A nanobody against YbeY, mutation by mutation

The target was the endoribonuclease YbeY from Neorickettsia sennetsu, and the binder was a nanobody. Every structure and binding effect described here was predicted by computer, and none was measured.

Target sequence: MLEIRITDPRWTKKLKNLDALLQKALECCLEGKKAEFSVVLTDDEFIRTLNKSYRGRDTPTNVLSFNYTNEQIGIGIIGEVILSFDRLVIEALENEIKFEDHLLHMFIHGVLHVLGYDHSSDRETLAMEKKEEEILKKLALLG

Starting nanobody: DVQLVESGGGLVQPGGSLRLSCAASESIFDPLFRAWYRQGPGEQRELVAVIMILGTIRYADSVKGRFTISRDNAKNMVYLLMSNLRPEDTAVYYCNRGADLPWGQGTQVTVSS

Predicted starting complex, target first:
Amino acid sequence: MLEIRITDPRWTKKLKNLDALLQKALECCLEGKKAEFSVVLTDDEFIRTLNKSYRGRDTPTNVLSFNYTNEQIGIGIIGEVILSFDRLVIEALENEIKFEDHLLHMFIHGVLHVLGYDHSSDRETLAMEKKEEEILKKLALLG
Amino acid sequence: DVQLVESGGGLVQPGGSLRLSCAASESIFDPLFRAWYRQGPGEQRELVAVIMILGTIRYADSVKGRFTISRDNAKNMVYLLMSNLRPEDTAVYYCNRGADLPWGQGTQVTVSS
């Protein structure tokens, strides 16, 4: 299950069907695992305050994620992903990719972090990127 | 540095109620999320309840309908109201900010007939 919270109206102006897109993306990430996720679609200023408070960095970032379940034993993962509209727009323009595709990639990235993927080493980074590509490929076949 | 202190535990009969309290050592003007966890004998610490970034509340399945998390920002307090307690709720209960702060000593809840 995914709850979607939008604090900046630019999100719904930029993309129709945000709910359907993100629900499908989460389903592909979970692969049948039971989880409750919230996604907060916000802006640079809000995410900067979170980044400062919880990560010690006083700068905007594209995505933050939180795994509220301290243990990932059994069922009941409870997670939250936070996305900045400003960062995603800028990054999509800089990399010449569609906003929708960049959004899906960043959302999946955040969910995989909650699910225990990491990119603190080259090996972990490659594994996470491979999983992200698999999920994006699955989503493209469903669309 | 924020320190969280749990209180309100005790011995109670099955079906009873308790209210746990969590005090922060300083006033926190970013009360974005709070959580309660518990650790039973020989078990790993598990999430019981959380208030998420924008105030959404979630509970572990095992306590839904029986426990209520709340907060009082003016008093810098977080609460867990536990009703209809069962022996399997016996645990040390801890509060945290999604497990990102050092754990306190916790407060013992014992449910026995």

Residues are numbered sequentially along each chain, not by an antibody scheme. In the starting design, the binder's CDR2 lay against the target's strands. Its Ile53 sat among target Phe46, Leu50, Phe66 and Ile82, while its Thr56 and Arg58 faced a charged patch formed by Glu3, Arg5 and Glu36. Target Tyr68, in a loop, met both CDR2 and the framework, and the helical Tyr54 met CDR1 and CDR3.

A script chose the mutations, all in the binder. Each variant was compared with its parent sequence, the best design up to that point.

1. Met52Thr and Thr56Ser were made together in CDR2. Met52 had packed against target Tyr68 and Glu80, and Thr56 had hydrogen-bonded to Glu3 and Arg5. Predicted affinity decreased sharply. The model could not place this variant reliably, and the pair alone did not show which mutation was responsible.

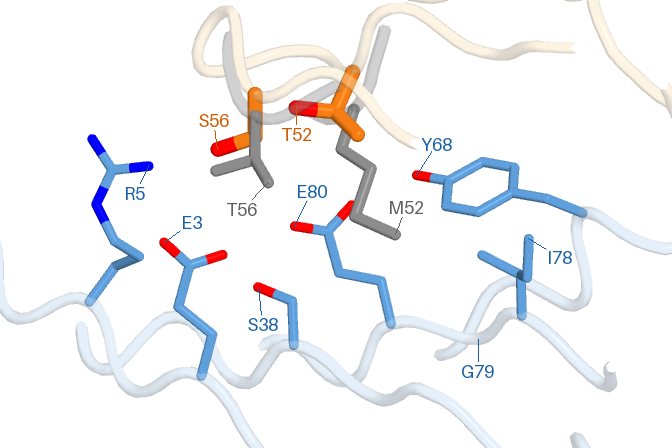
Met52Thr and Thr56Ser overlaid on the parent's pose near target Glu3, Arg5, Tyr68 and Glu80, with old side chains gray, new ones orange and target residues blue. Each close-up shows one of several predicted models, with close polar atoms joined by dashes; the text counts only contacts that most of the models share.

2. Thr56Ser alone removed a methyl group from the residue facing target Glu3 and Arg5. The variant ranked better and became the parent sequence. Serine kept both hydrogen bonds without packing against Glu3, suggesting that the hydroxyl was the useful part. This also pointed to Met52Thr as the problem in variant 1.

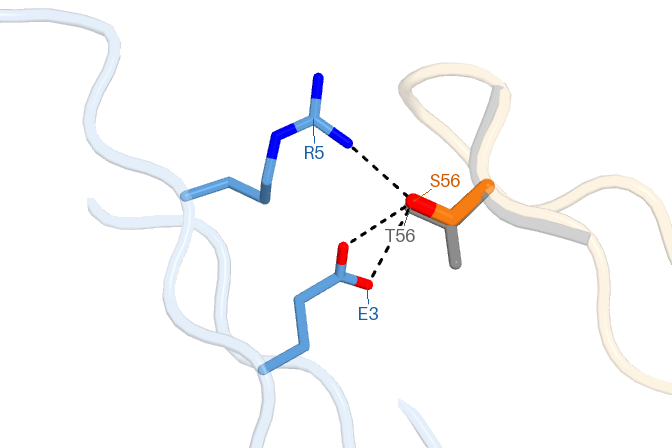
Thr56Ser beside target Glu3 and Arg5.

3. Met52Arg put a positive charge where methionine had rested on target Tyr68 and Glu80. By the model, the variant was far less likely to bind. Arg52 formed salt bridges with Glu3 and Glu36 but gave up methionine's packing, and CDR1 lost contacts with target Phe46 and Tyr54. The new ion pairs apparently did not make up for the poorer fit.

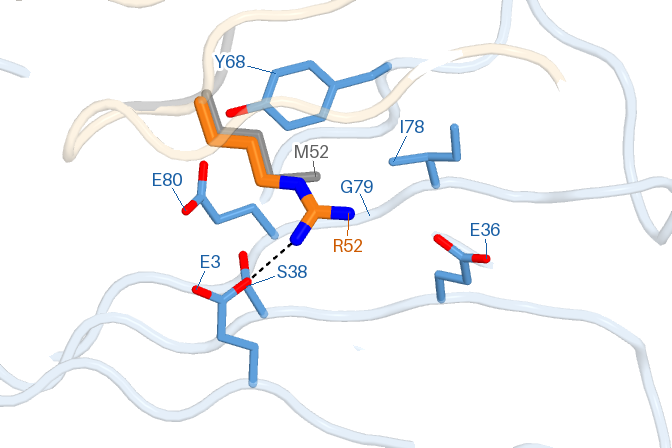
Met52Arg with target Glu3, Glu36, Tyr68 and Glu80.

4. Phe29Ser in CDR1 was combined with Gly98Ala in CDR3. Phe29 had only grazed target Ser53, and Gly98 had made no lasting contact. Predicted affinity increased, and both mutations were carried forward. Ser29 stayed clear of the target, Ala98 packed against Tyr68, and binder Phe33 lost its contacts with Tyr54. The added methyl group may have filled a small gap, but neither mutation was tested alone.

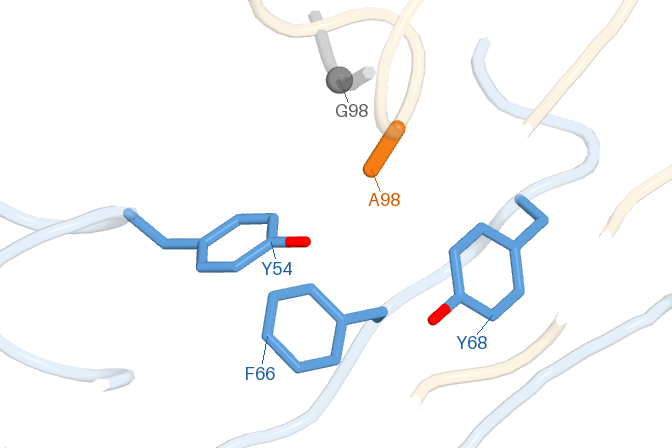
Gly98Ala near target Tyr54, Phe66 and Tyr68.

5. Met52Arg was paired with Ala99Tyr in CDR3. Met52 had lain against target Tyr68 and Glu80, and Ala99 against Asn70. The pair was predicted to impair binding severely. Tyr99 touched target Thr69 and Asn70, while Arg52 left Tyr68 and formed a salt bridge with Glu3. Binder Ser56 and Arg58 both lost their bonds to that glutamate, so the new arginine may have displaced them.

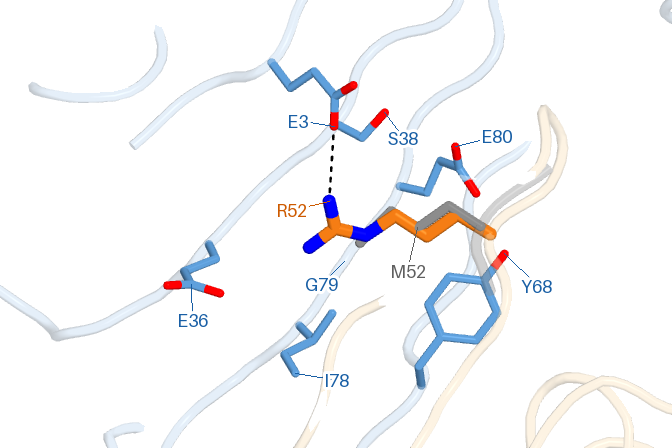
Met52Arg among target Glu3, Tyr68, Gly79 and Glu80.

6. Arg97Pro changed a CDR3 residue that had hydrogen-bonded to the side chain and backbone of target Ser53 and packed on Tyr54. This variant ranked worse. Proline only brushed Tyr54, and binder Asp30 also lost its hydrogen bond to Ser53. Proline cannot donate hydrogen bonds and restricts the backbone, either of which could have mattered.

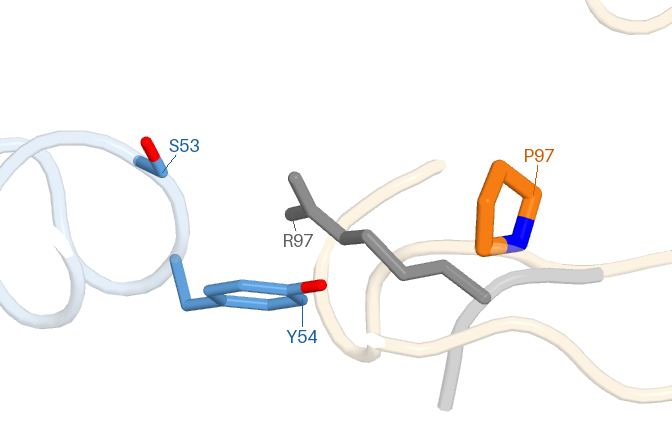
Arg97Pro beside target Ser53 and Tyr54.

7. Met52Arg was next made alone in the current parent sequence, replacing the methionine against target Tyr68 and Glu80. Predicted affinity decreased greatly. Arg52 again left Tyr68 and paired with Glu3, which lost its bonds to binder Ser56 and Arg58. The arginine was therefore enough to produce a large predicted loss without Ala99Tyr.

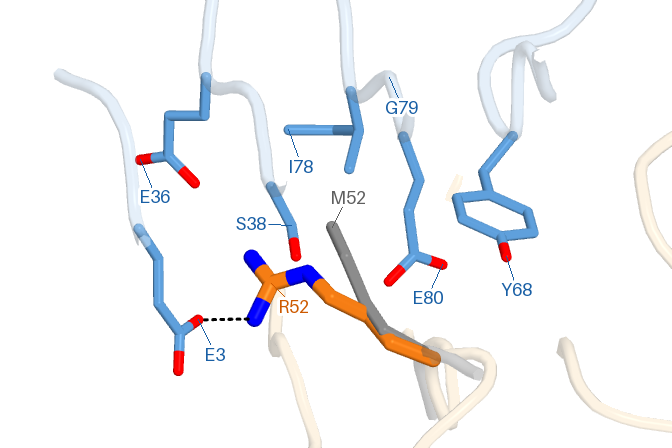
Met52Arg near target Glu3, Glu36, Tyr68 and Glu80.

8. Ser56Trp placed a large aromatic ring at the CDR2 position that had hydrogen-bonded to target Glu3 and Arg5. It was predicted to diminish binding greatly. Tryptophan spread over target Met1, Glu3, Phe37 and Ser38, but both hydrogen bonds disappeared, as did the salt bridge from binder Arg58 to Glu3. Bulk seemed a poor substitute for a small hydroxyl in this charged patch.

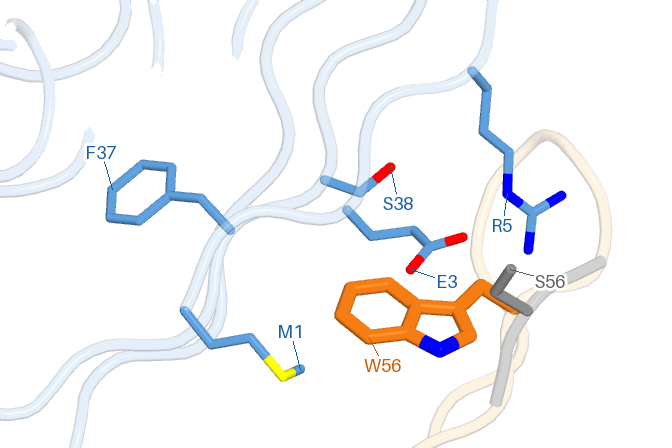
Ser56Trp with target Met1, Glu3, Arg5, Phe37 and Ser38.

9. Val50Ile and Ile53Asp both altered CDR2. Val50 had touched target Tyr68, while Ile53 had packed among Phe46, Leu50, Tyr54, Phe66, Glu80 and Ile82, with a backbone hydrogen bond to Glu80. The variant ranked far worse, and no dependable pose emerged. A negative charge in a largely hydrophobic pocket beside a glutamate was the likelier cause, although the two mutations were not separated.

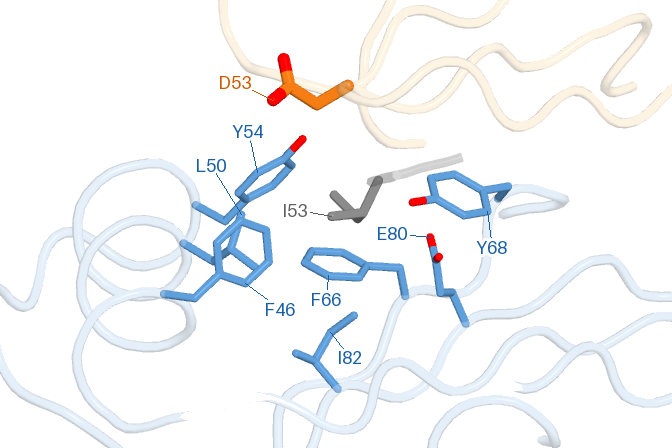
Ile53Asp overlaid on the parent's pose among target Phe46, Leu50, Phe66, Glu80 and Ile82.

10. Phe33Gly removed a CDR1 ring that by then had no stable contact with the target. The mutation was predicted to boost binding and joined the parent sequence. Gly33 hardly touched target Tyr68, but binder Pro31 gained packing on Phe46 and Leu50, and Leu32 on Ser53. Although a few other contacts were lost, the extra room or flexibility may have let CDR1 settle against the helix.

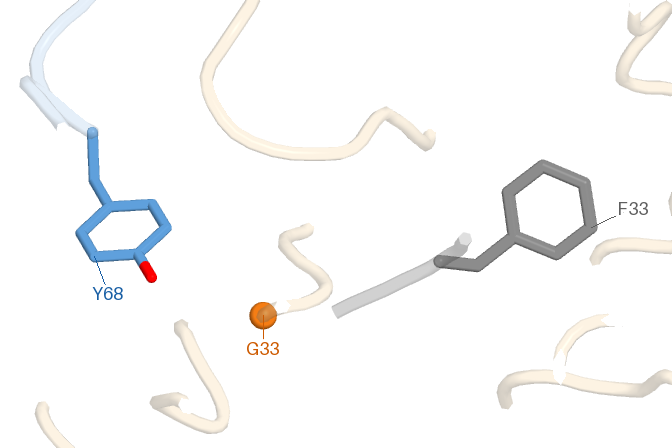
Phe33Gly near target Tyr68, with the earlier binder overlaid on the new pose.

11. Met52Arg was tried in the Gly33 background, where methionine still packed on target Tyr68 and Glu80. By the model, this variant was less likely to bind. Arg52 kept both contacts, adding a salt bridge to Glu3 and a hydrogen bond to the Gly79 backbone. Binder Ser56 lost its bond to Arg5, however, and Leu54 left Thr7. Even with the packing preserved, arginine appeared to unsettle its CDR2 neighbors.

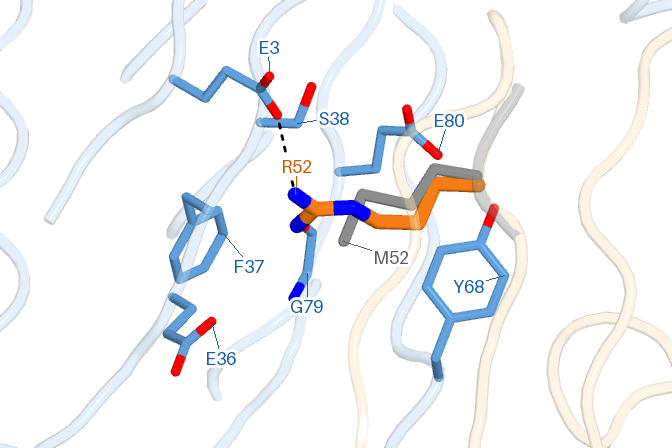
Met52Arg with target Glu3, Tyr68, Gly79 and Glu80.

12. Met52Thr shortened the same side chain beside target Tyr68 and Glu80. Predicted affinity decreased steeply. Threonine still touched Tyr68 and hydrogen-bonded to Glu80, but contacts shifted elsewhere, with CDR1 losing packing on target Leu50, Ser53 and Phe66. Methionine's long, uncharged side chain may have helped seat the whole binder.

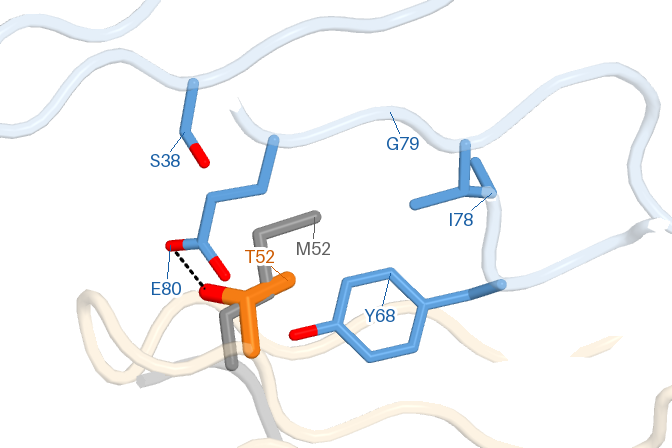
Met52Thr beside target Tyr68, Ile78 and Glu80.

13. Leu32His in CDR1 came with Arg58Lys in CDR2. Leu32 had packed on target Leu50, Ser53, Tyr54 and Phe66, while Arg58 had formed salt bridges with Glu3 and Glu36 and touched Ile78. The combination was predicted to impair binding. Lysine preserved arginine's contacts, whereas histidine gained a hydrogen bond to Ser53 but lost Leu50 and Phe66. That lost hydrophobic packing was a plausible cause, though neither mutation was isolated.

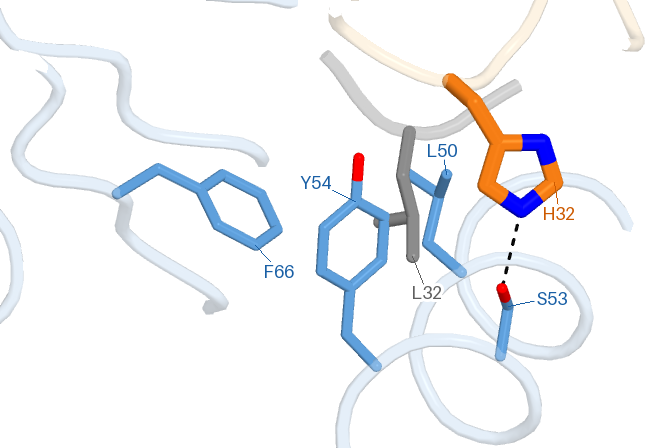
Leu32His among target Leu50, Ser53, Tyr54 and Phe66.

14. Asp30Arg in CDR1 and Asp100Leu in CDR3 replaced aspartates that had rested on target Ser53 and Tyr54, respectively. The resulting variant ranked much worse. Arg30 made no persistent contact. Leu100 packed on Tyr54 and Phe66, while binder Leu32 lost Phe66. The two leucines may have competed, but the contacts did not clearly explain so large a drop.

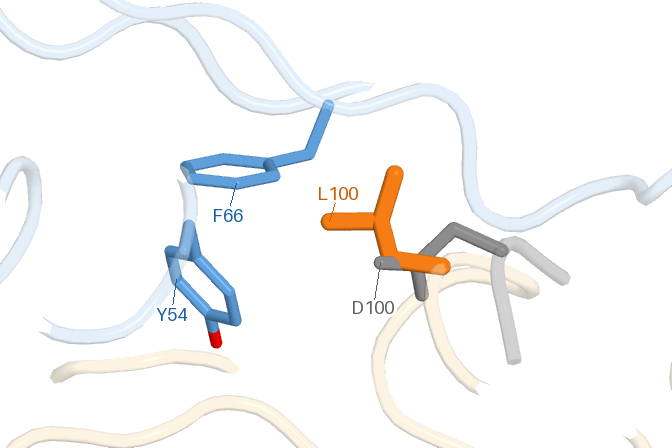
Asp100Leu beside target Tyr54 and Phe66.

15. Pro31Asn changed a CDR1 residue lying on target Phe46, Thr49 and Leu50. Predicted affinity was essentially unchanged, and the parent sequence was retained. Asparagine kept only the Phe46 contact, suggesting that the rest of proline's packing was dispensable.

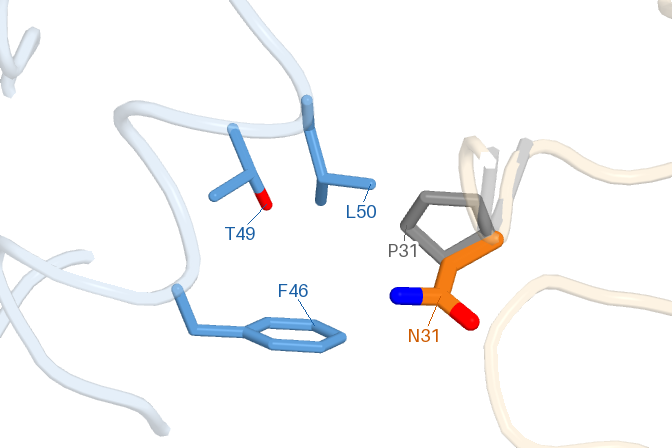
Pro31Asn against target Phe46, Thr49 and Leu50.

The best design overall was variant 10, carrying Phe29Ser, Phe33Gly, Thr56Ser and Gly98Ala. It ranked far better than the starting design, and its interface was predicted with confidence.

Final nanobody: DVQLVESGGGLVQPGGSLRLSCAASESISDPLGRAWYRQGPGEQRELVAVIMILGSIRYADSVKGRFTISRDNAKNMVYLLMSNLRPEDTAVYYCNRAADLPWGQGTQVTVSS

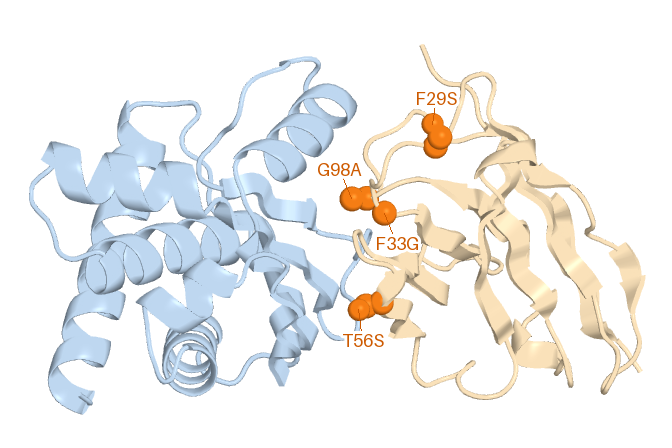
The final complex, with the target pale blue, the binder pale orange and the side chains that differ from the start shown as orange spheres.

For this target, the predictions favored a hydrophobic center with well-matched polar residues alongside it. Binder Ile53 filled the pocket formed by target Phe46, Leu50, Phe66 and Ile82, with Leu32 and Leu54 packing nearby. Target Tyr68 was covered by binder Tyr37, Leu47, Val50, Met52 and Ala98, and methionine was preferred at 52 over both arginine and threonine. The charged patch suited a small hydroxyl at binder position 56 for target Glu3 and Arg5, and a positive side chain at 58 for Glu3 and Glu36. Binder Asp61 paired with target Lys34. In CDR1, glycine was favored over phenylalanine at 33, and position 31 tolerated asparagine.

The predictions argued against bulk at 56 and proline at 97. Less certainly, because these mutations came in pairs, they disfavored charge at 53, a polar residue at 32, and replacing the aspartates at both 30 and 100. Added salt bridges or packing did not improve predicted binding when they disturbed the CDR2 bonds to target Glu3 and Arg5.